The starting design is a nanobody that sits against the β-strands of a PaaI family thioesterase from a Solirubrobacterales bacterium, using all three CDRs and part of its framework. All structures and effects described here are predicted by a model, and none has been checked by experiment.

Target sequence: MALVHHELCFGCGRTNLFGLLLELEASRPGGLTGRCFLKQDHQGPERGTAHDGVISAAVSDAMALACGPGAMARELHVELLGTAPVGTFLEIEAELAQGGEPSQPDAGELIQAVATASAEGRLVARARGVYGLPEPG

Starting design: QVQLQESGGGLVQAGGSLRLSCAASGSTVADNEMTWYRQAPGKQREWVATMTRSGRIYYASSVEGRFTLSRDNAKNTVYLQMNSLKPEDTAVYYCNLFSFTADYWGQGTQVTVSS

Structure prediction before any mutation:
Amino acid sequence: MALVHHELCFGCGRTNLFGLLLELEASRPGGLTGRCFLKQDHQGPERGTAHDGVISAAVSDAMALACGPGAMARELHVELLGTAPVGTFLEIEAELAQGGEPSQPDAGELIQAVATASAEGRLVARARGVYGLPEPG
Amino acid sequence: QVQLQESGGGLVQAGGSLRLSCAASGSTVADNEMTWYRQAPGKQREWVATMTRSGRIYYASSVEGRFTLSRDNAKNTVYLQMNSLKPEDTAVYYCNLFSFTADYWGQGTQVTVSS
């Protein structure tokens, strides 16, 4: 079973053909694993490699889903440890600090999460994020 | 507070081996991503190896096949076994603990590989 924000989400949306089509599933308690294919359209300034913003979007989307539906990023910190070639899969692991199954946070609650991304058996990025629900308008 | 103590560095001839240790206190190595970095004089800090929270292990291409990362949860310690050492491996090696909230660093241990 795959987790999805909505159909047009850039990260995981099933009908967003310009997006990552990130496929995630529950793993150990409090965690998600999955992957997305890095398309030619995902290239960054270095030809043949994915944009660092694409890597960042993938890990942020995964961390948000781990925190639960409706969680939105407040802070995102990404350390880029390597590059990911287009034409390969980016593999992602995400885990929330509280452990357990993904759940909807209470209004105003902040949740911390971490993620790693790898490609072709090599570490590409590690990330830390803070997520919460938007305040009612 | 989280503290990391590296040990096991020293002087070794090319082709030799060393085992580095990183003992943690104030947090657990099993619950956090553990990474070794190294820094040679006049160079930027270079990533060497990582054990993720799920237990997966990744190596930099420059050390793959020669270095092995492992963990002893009972001793709250990670190890970097370095075989077939080359002069290019000469550096200060740093242990890093990557938690949900912060990075923690040891003081580093010097590895010197003579030709």
């Amino acid at each position: 079973m795959a987790l999805v924000h909505h159909e047009l989400c850039f990260g995981c949306g099933r009908t967003n053909l310009f997006g990552l089509l990130l496929e995630l599933e529950a793993s150990r308690p409090g965690g998600l694993t999955g992957r997305c294919f890095l398309k030619q359209d995902h290239q960054g300034p270095e030809r043949g490699t994915a944009h660092d913003g694409v890597i960042s979007a993938a890990v942020s989307d995964a961390m948000a889903l781990a925190c639960g539906p409706g969680a939105m990023a407040r802070e995102l910190h990404v350390e880029l440890l390597g590059t990911a070639p287009v034409g390969t899969f980016l593999e992602i692991e995400a885990e929330l600090a509280q452990g357990g199954e993904p759940s909807q946070p209470d209004a105003g609650e902040l949740i911390q999460a971490v993620a790693t991304a790898s490609a072709e058996g090599r570490l590409v990025a590690r990330a830390r994020g803070v997520y919460g629900l938007p305040e009612p308008g | 507070q989280v503290q990391l103590q590296e040990s096991g560095g020293g002087l070794v001839q090319a082709g030799g081996s060393l085992r580095l240790s990183c003992a943690a206190s104030g947090s657990t190595v099993a619950d956090n991503e553990m990474t070794w970095y190294r820094q040679a004089p006049g160079k930027q800090r270079e990533w060497v190896a990582t054990m993720t929270r799920s237990g997966r292990i990744y190596y930099a291409s420059s050390v793959e096949g020669r270095f092995t990362l492992s963990r002893d949860n009972a001793k709250n310690t990670v190890y970097l076994q370095m075989n077939s050492l080359k002069p290019e491996d000469t550096a200060v090696y740093y242990c890093n603990l990557f938690s949900f909230t912060a990075d923690y660093w040891g003081q580093g241990t010097q590895v010197t590989v003579s030709s």

Residues are numbered sequentially along each chain, without an antibody scheme. In CDR3, F98 and F100 lie on the surface around the target's V114, while D103 forms salt bridges with its R126 and R128. The binder's E33, T35, Y37 and N96 also gather around R126. In CDR2, R53 pairs with the target's E95, S54 hydrogen-bonds to its E93, and Y58 covers its S118 and G121 to L123. Each variant is made from, and compared with, the best design so far, called the working design.

## Variant 1: E33A, R53L, Y58W

Combining E33A, R53L and Y58W gives a far poorer predicted binder. The mutations shorten a side chain resting on the target's R126, remove the charge paired with its E95, and enlarge the ring beside its S118. The variant cannot be placed reliably, so the damage cannot be traced to one contact.

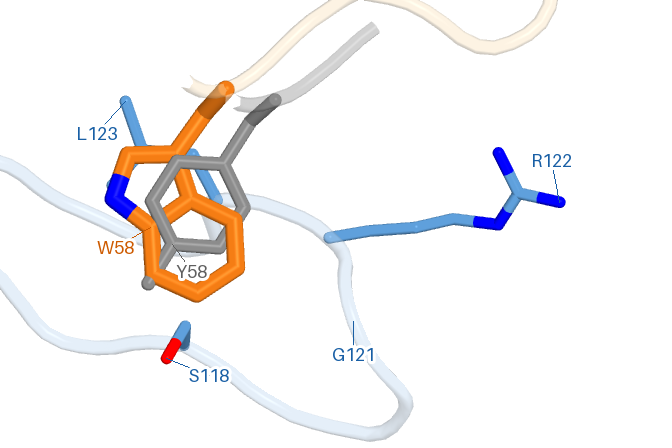
Y58W near target S118, G121, R122 and L123, with the old side chain gray, the new one orange and target residues blue. In every panel, a dashed line is a polar contact in that particular model; the discussion ignores those that don't recur across predictions.

## Variant 2: D31T, R56K, S99D

With D31T, R56K and S99D, predicted affinity is much lower. In the working design, D31 makes no lasting contact, R56 only grazes the target, and S99 bonds to target R128 through the backbone. These contacts do not explain so large a loss, and the new ones are uncertain.

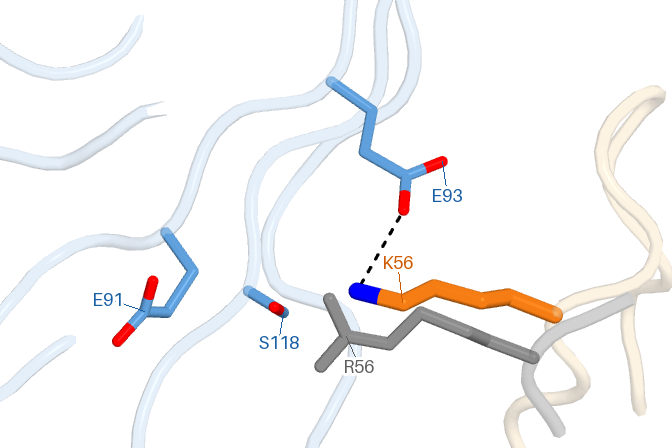
R56K beside target E91, E93 and S118.

## Variant 3: T35S, T52F, R53K

The variant carrying T35S, T52F and R53K ranks far lower. Serine could in principle keep the hydrogen bond to target R126, and lysine the salt bridge to target E95. Phenylalanine may be too bulky near the target's E93 and T116, but without a dependable structure this remains conjecture.

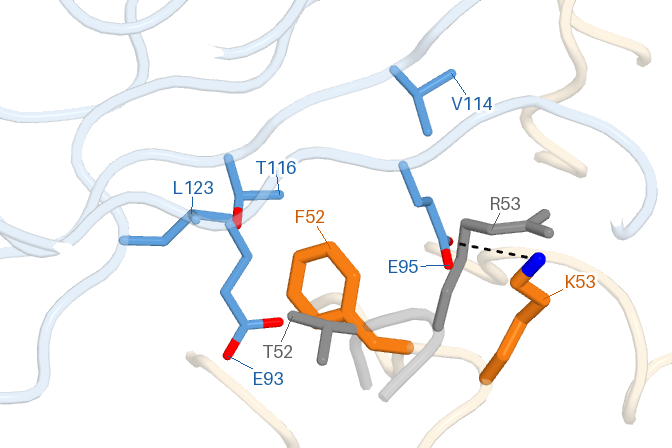
R53K and T52F with target E93, E95, V114, T116 and L123.

## Variant 4: E33F, R56G, D103G

The predicted effect of E33F, R56G and D103G is strongly negative. No clear binding mode emerges. Glycine cannot reproduce the salt bridges from D103 to the target's R126 and R128, and E33F removes a second acid nearby, plausibly leaving these arginines short of partners.

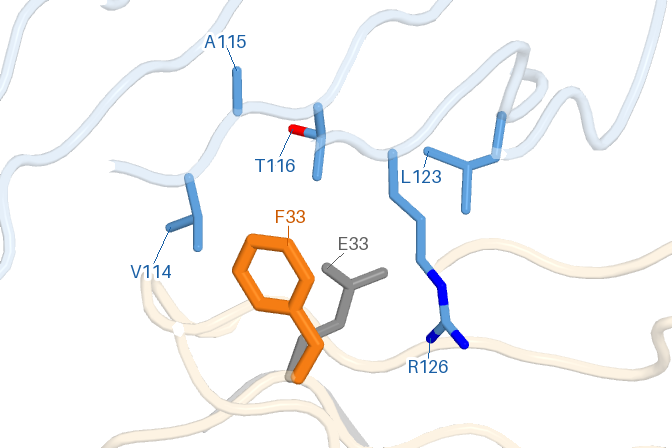
E33F, overlaid on the working design's pose, near target V114, T116, L123 and R126.

## Variant 5: S54H, Y58N, F98D

Together, S54H, Y58N and F98D are predicted to be highly deleterious. They replace the serine bonded to target E93 and remove two interface rings. The new geometry is unresolved, but burying aspartate where F98 covered the target's V114 and A127 would probably be costly.

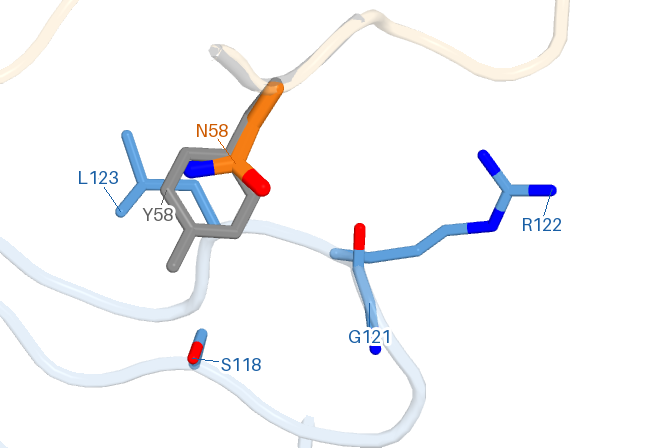
Y58N, overlaid on the working design's pose, with target S118, G121, R122 and L123.

## Variant 6: Y58M, S99E, F100Q

The combination of Y58M, S99E and F100Q is predicted to be roughly neutral. M58 still lies against the target's S118, G121 and L123, though without the hydrogen bond. E99 and Q100 keep the backbone bonds to target R128, while Q100 covers only A97 and Q112 of the former target patch.

Elsewhere, the binder's E33 and T52 gain hydrogen bonds as T35 and Y37 lose them, so gains may offset losses. Neither ring appears indispensable, but the starting design remains the working design.

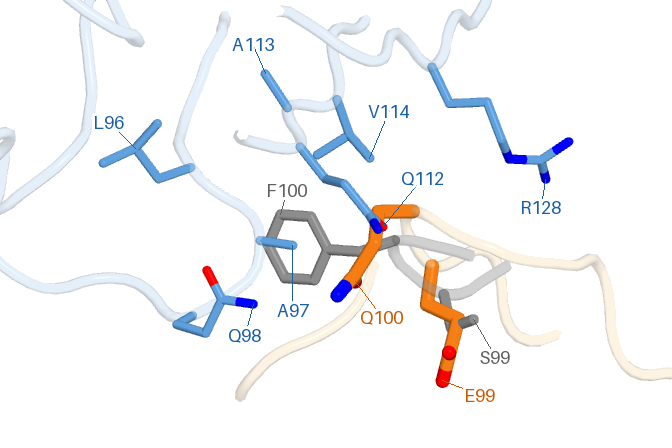
F100Q and S99E with target A97, Q112, V114 and R128.

## Variant 7: R56N, T101Q, D103R

Introducing R56N, T101Q and D103R lowers predicted affinity sharply. R56 and T101 make only glancing contact, whereas D103 pairs with the target's R126 and R128. Repulsion from reversing that charge is a likely cause, although no trustworthy structure supports it.

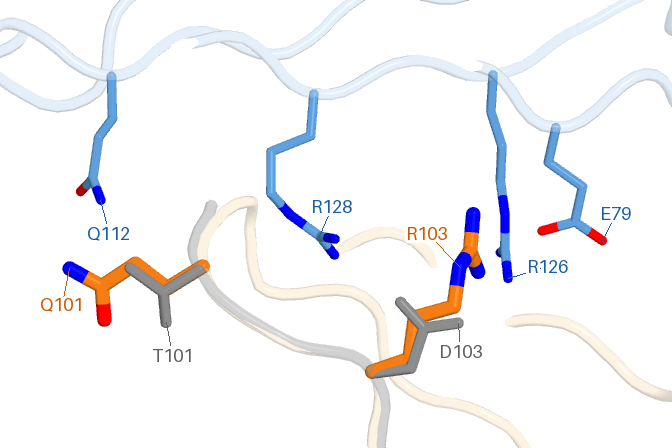
D103R and T101Q, overlaid on the working design's pose, near target E79, Q112, R126 and R128.

## Variant 8: R56Y, F100L, A102S

R56Y, F100L and A102S yield a much poorer predicted binder, with no settled position on the target. Leucine offers less surface than F100, and serine could retain the backbone bond from A102 to target R128. Since variant 6 tolerates glutamine at position 100, losing the ring is not a sufficient explanation.

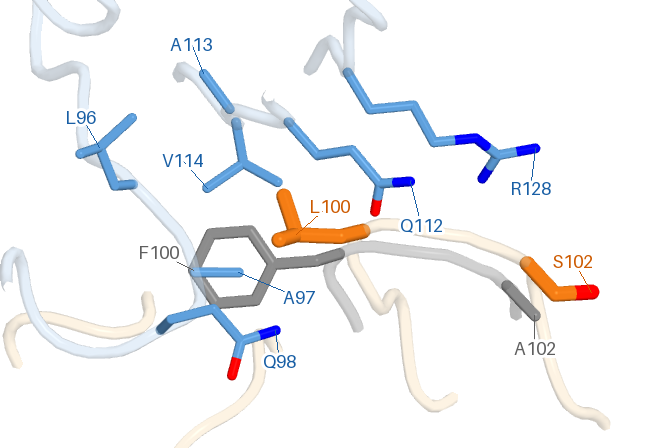
F100L and A102S with target L96, A97, Q112, V114 and R128.

## Variant 9: R53Y, S54N, F98D

A design with R53Y, S54N and F98D ranks much lower, and its interface cannot be modelled reliably. It gives up the salt bridge to target E95 and alters the partner of target E93. F98D again accompanies a large loss, consistent with a need for nonpolar contact there, though it is not tested alone.

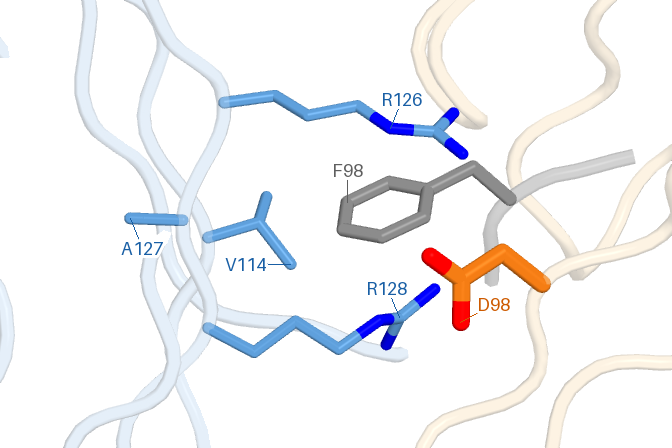
F98D among target V114, R126, A127 and R128.

## Variant 10: R53I, Y59H, D103R

For R53I, Y59H and D103R, the predicted effect is severely negative. Y59 bonds to target R122 through its backbone, which histidine could also do. The other mutations remove the charge pairing with the target's E95, R126 and R128 and seem likelier causes, but the variant's placement is uncertain.

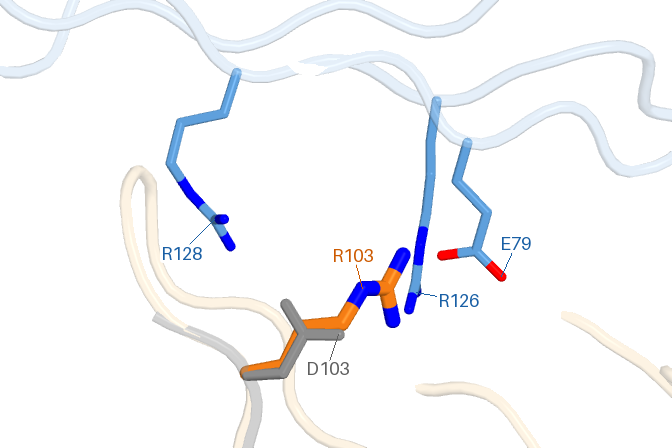
D103R, overlaid on the working design's pose, beside target E79, R126 and R128.

## Variant 11: A30G, R56K, Y58V

With A30G, R56K and Y58V, predicted affinity is higher, and all three mutations enter the working design. Where R56 only brushed the surface, K56 forms a salt bridge with target E91 and a hydrogen bond to target S118. V58 gives up tyrosine's bond to S118 but stays against the target's G121, R122 and L123. Position 30 has no stable contact before or after.

Binder E33 also gains a hydrogen bond to target T116, while T35 and Y37 lose theirs to target R126 and E79, respectively. The smaller valine may give lysine room to reach its partners. Because R56K also occurs in the much poorer variant 2, any benefit seems to depend on the accompanying mutations.

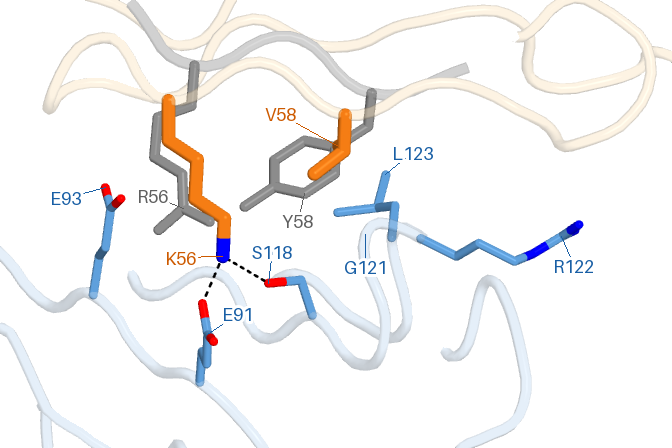
Y58V and R56K with target E91, S118, G121, R122 and L123.

## Variant 12: E33I, V58Y, S99T

E33I, V58Y and S99T are jointly predicted to be deleterious. Isoleucine makes only slight contact where E33 had a hydrogen bond to target T116 and a salt bridge with target R126. T99 loses the backbone bond to target R128. The restored Y58 touches target S118 without bonding to it, and the hydrogen bonds from binder T35 and Y37 return, apparently without making up the difference.

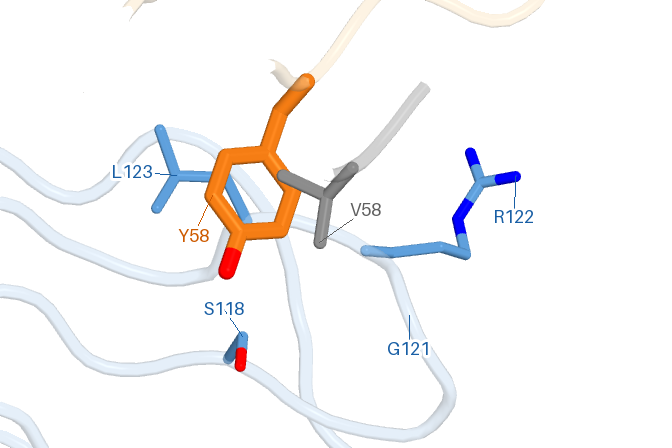
V58Y against target S118, G121, R122 and L123.

## Variant 13: R53Q, Y59I, S99R

The variant with R53Q, Y59I and S99R ranks lower than the working design. Q53 keeps the backbone bond to target R28 and contact with target E95, but loses its charge and its reach to target V114. I59 gains a backbone bond to target G121, and R99 keeps the one to target R128.

Binder F100 shifts from the target's E95 and L96 toward its Q112, R128 and V130. Removing a positive charge near E95 while adding one near R128 may worsen the electrostatic match.

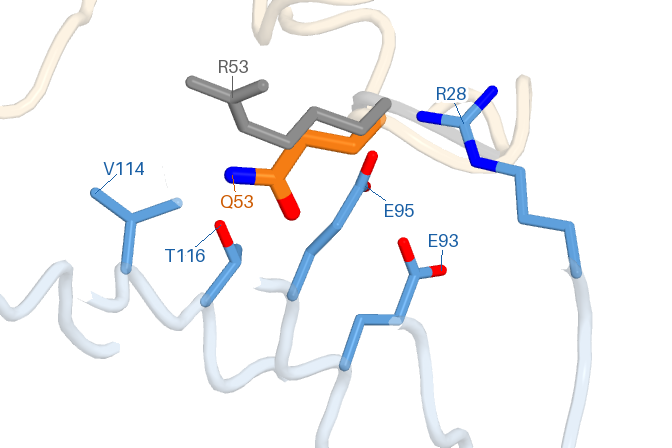
R53Q with target R28, E93, E95, V114 and T116.

## Variant 14: T35Q, T52N, F98W

T35Q, T52N and F98W make the nanobody a far poorer predicted binder. In the working design, T52 hydrogen-bonds to target E93, T35 skims target R126, and F98 rests on that same arginine. Larger side chains may crowd these sites, although the model offers no credible arrangement in which to check this.

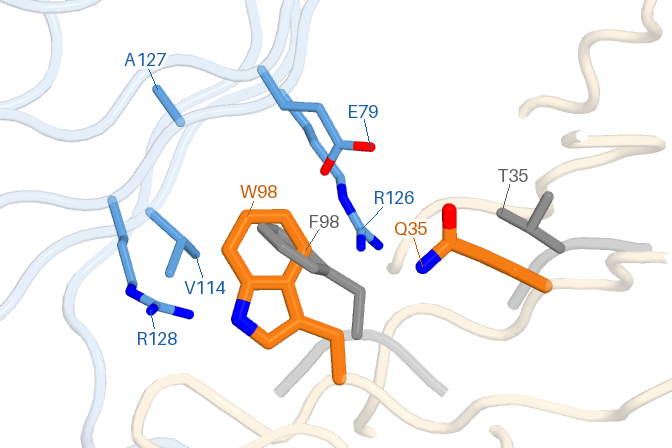
F98W and T35Q near target E79, V114, R126, A127 and R128.

## Variant 15: T50D, S54F, T101Y

The predicted effect of T50D, S54F and T101Y is strongly positive, and this variant becomes the working design. F54 trades serine's hydrogen bonds to target E93 for broad contact with the target's R28, G31, T33 and E93 to E95. Even a charged surface can accommodate a ring, because arginine and glutamate have nonpolar stems.

D50 and Y101 settle against target L123 and Q112, respectively, which the threonines hardly reached. Binder T35 regains its bond to target R126 and W47 bonds to the backbone of target L81, while E33 loses its salt bridge. The new surface under F54 is a plausible source of the gain, but its share is not isolated.

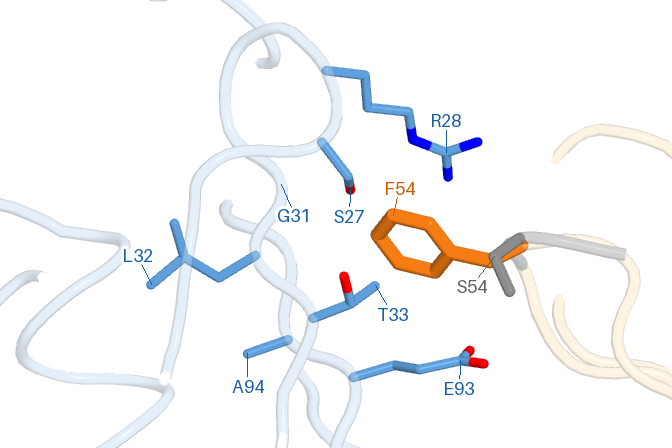
S54F with target S27, R28, G31, T33, E93 and A94.

## Variant 16: E33W, F54D, K56T

After E33W, F54D and K56T, predicted affinity is far lower, and the mutations are not retained. They remove the glutamate bonded to target T116, replace the ring with an acid beside target E93 and E95, and abolish the salt bridge to target E91. Any of these could contribute, and no reliable complex is available to distinguish them.

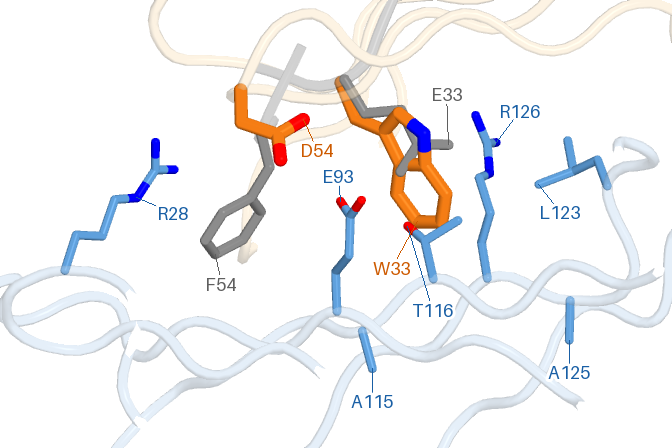
F54D and E33W, overlaid on the working design's pose, with target R28, E93, T116 and R126.

## The final design and the target's preferences

The best design overall is variant 15, which carries A30G, T50D, S54F, R56K, Y58V and T101Y and ranks far higher than the starting design.

Final design: QVQLQESGGGLVQAGGSLRLSCAASGSTVGDNEMTWYRQAPGKQREWVADMTRFGKIVYASSVEGRFTLSRDNAKNTVYLQMNSLKPEDTAVYYCNLFSFYADYWGQGTQVTVSS

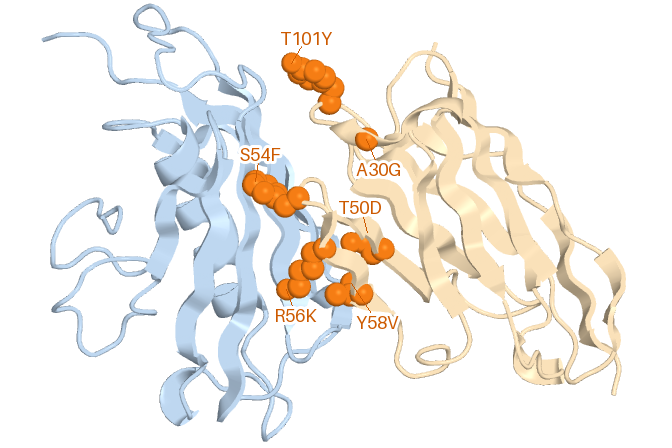
The final complex, with the target pale blue, the binder pale orange and side chains that differ from the start as orange spheres.

Because every variant changes several residues, preferences at single positions are inferences. Around the target's R126 and R128, the predictions favor a binder with acidic side chains at 33 and 103, hydrogen-bonding ones at 35, 37 and 96, and phenylalanine at 98. Facing the target's acidic E91, E93 and E95, they favor lysine at 56, a small hydroxyl side chain at 52, arginine at 53 and a nonpolar ring at 54. Valine suits position 58 alongside K56, and D50 and Y101 accompany F54 in the best design. F100 provides broad contact but seems less strictly required.

The predictions argue against removing or reversing the charge at binder position 103, replacing E33 with a nonpolar residue, substituting R53, placing aspartate at 54 or 98, and adding bulk at 35, 52 or 98. Overall, they favor a binder that meets the target's basic patch with acids and its acidic strand with bases, and lays well-fitted rings on the adjoining surface.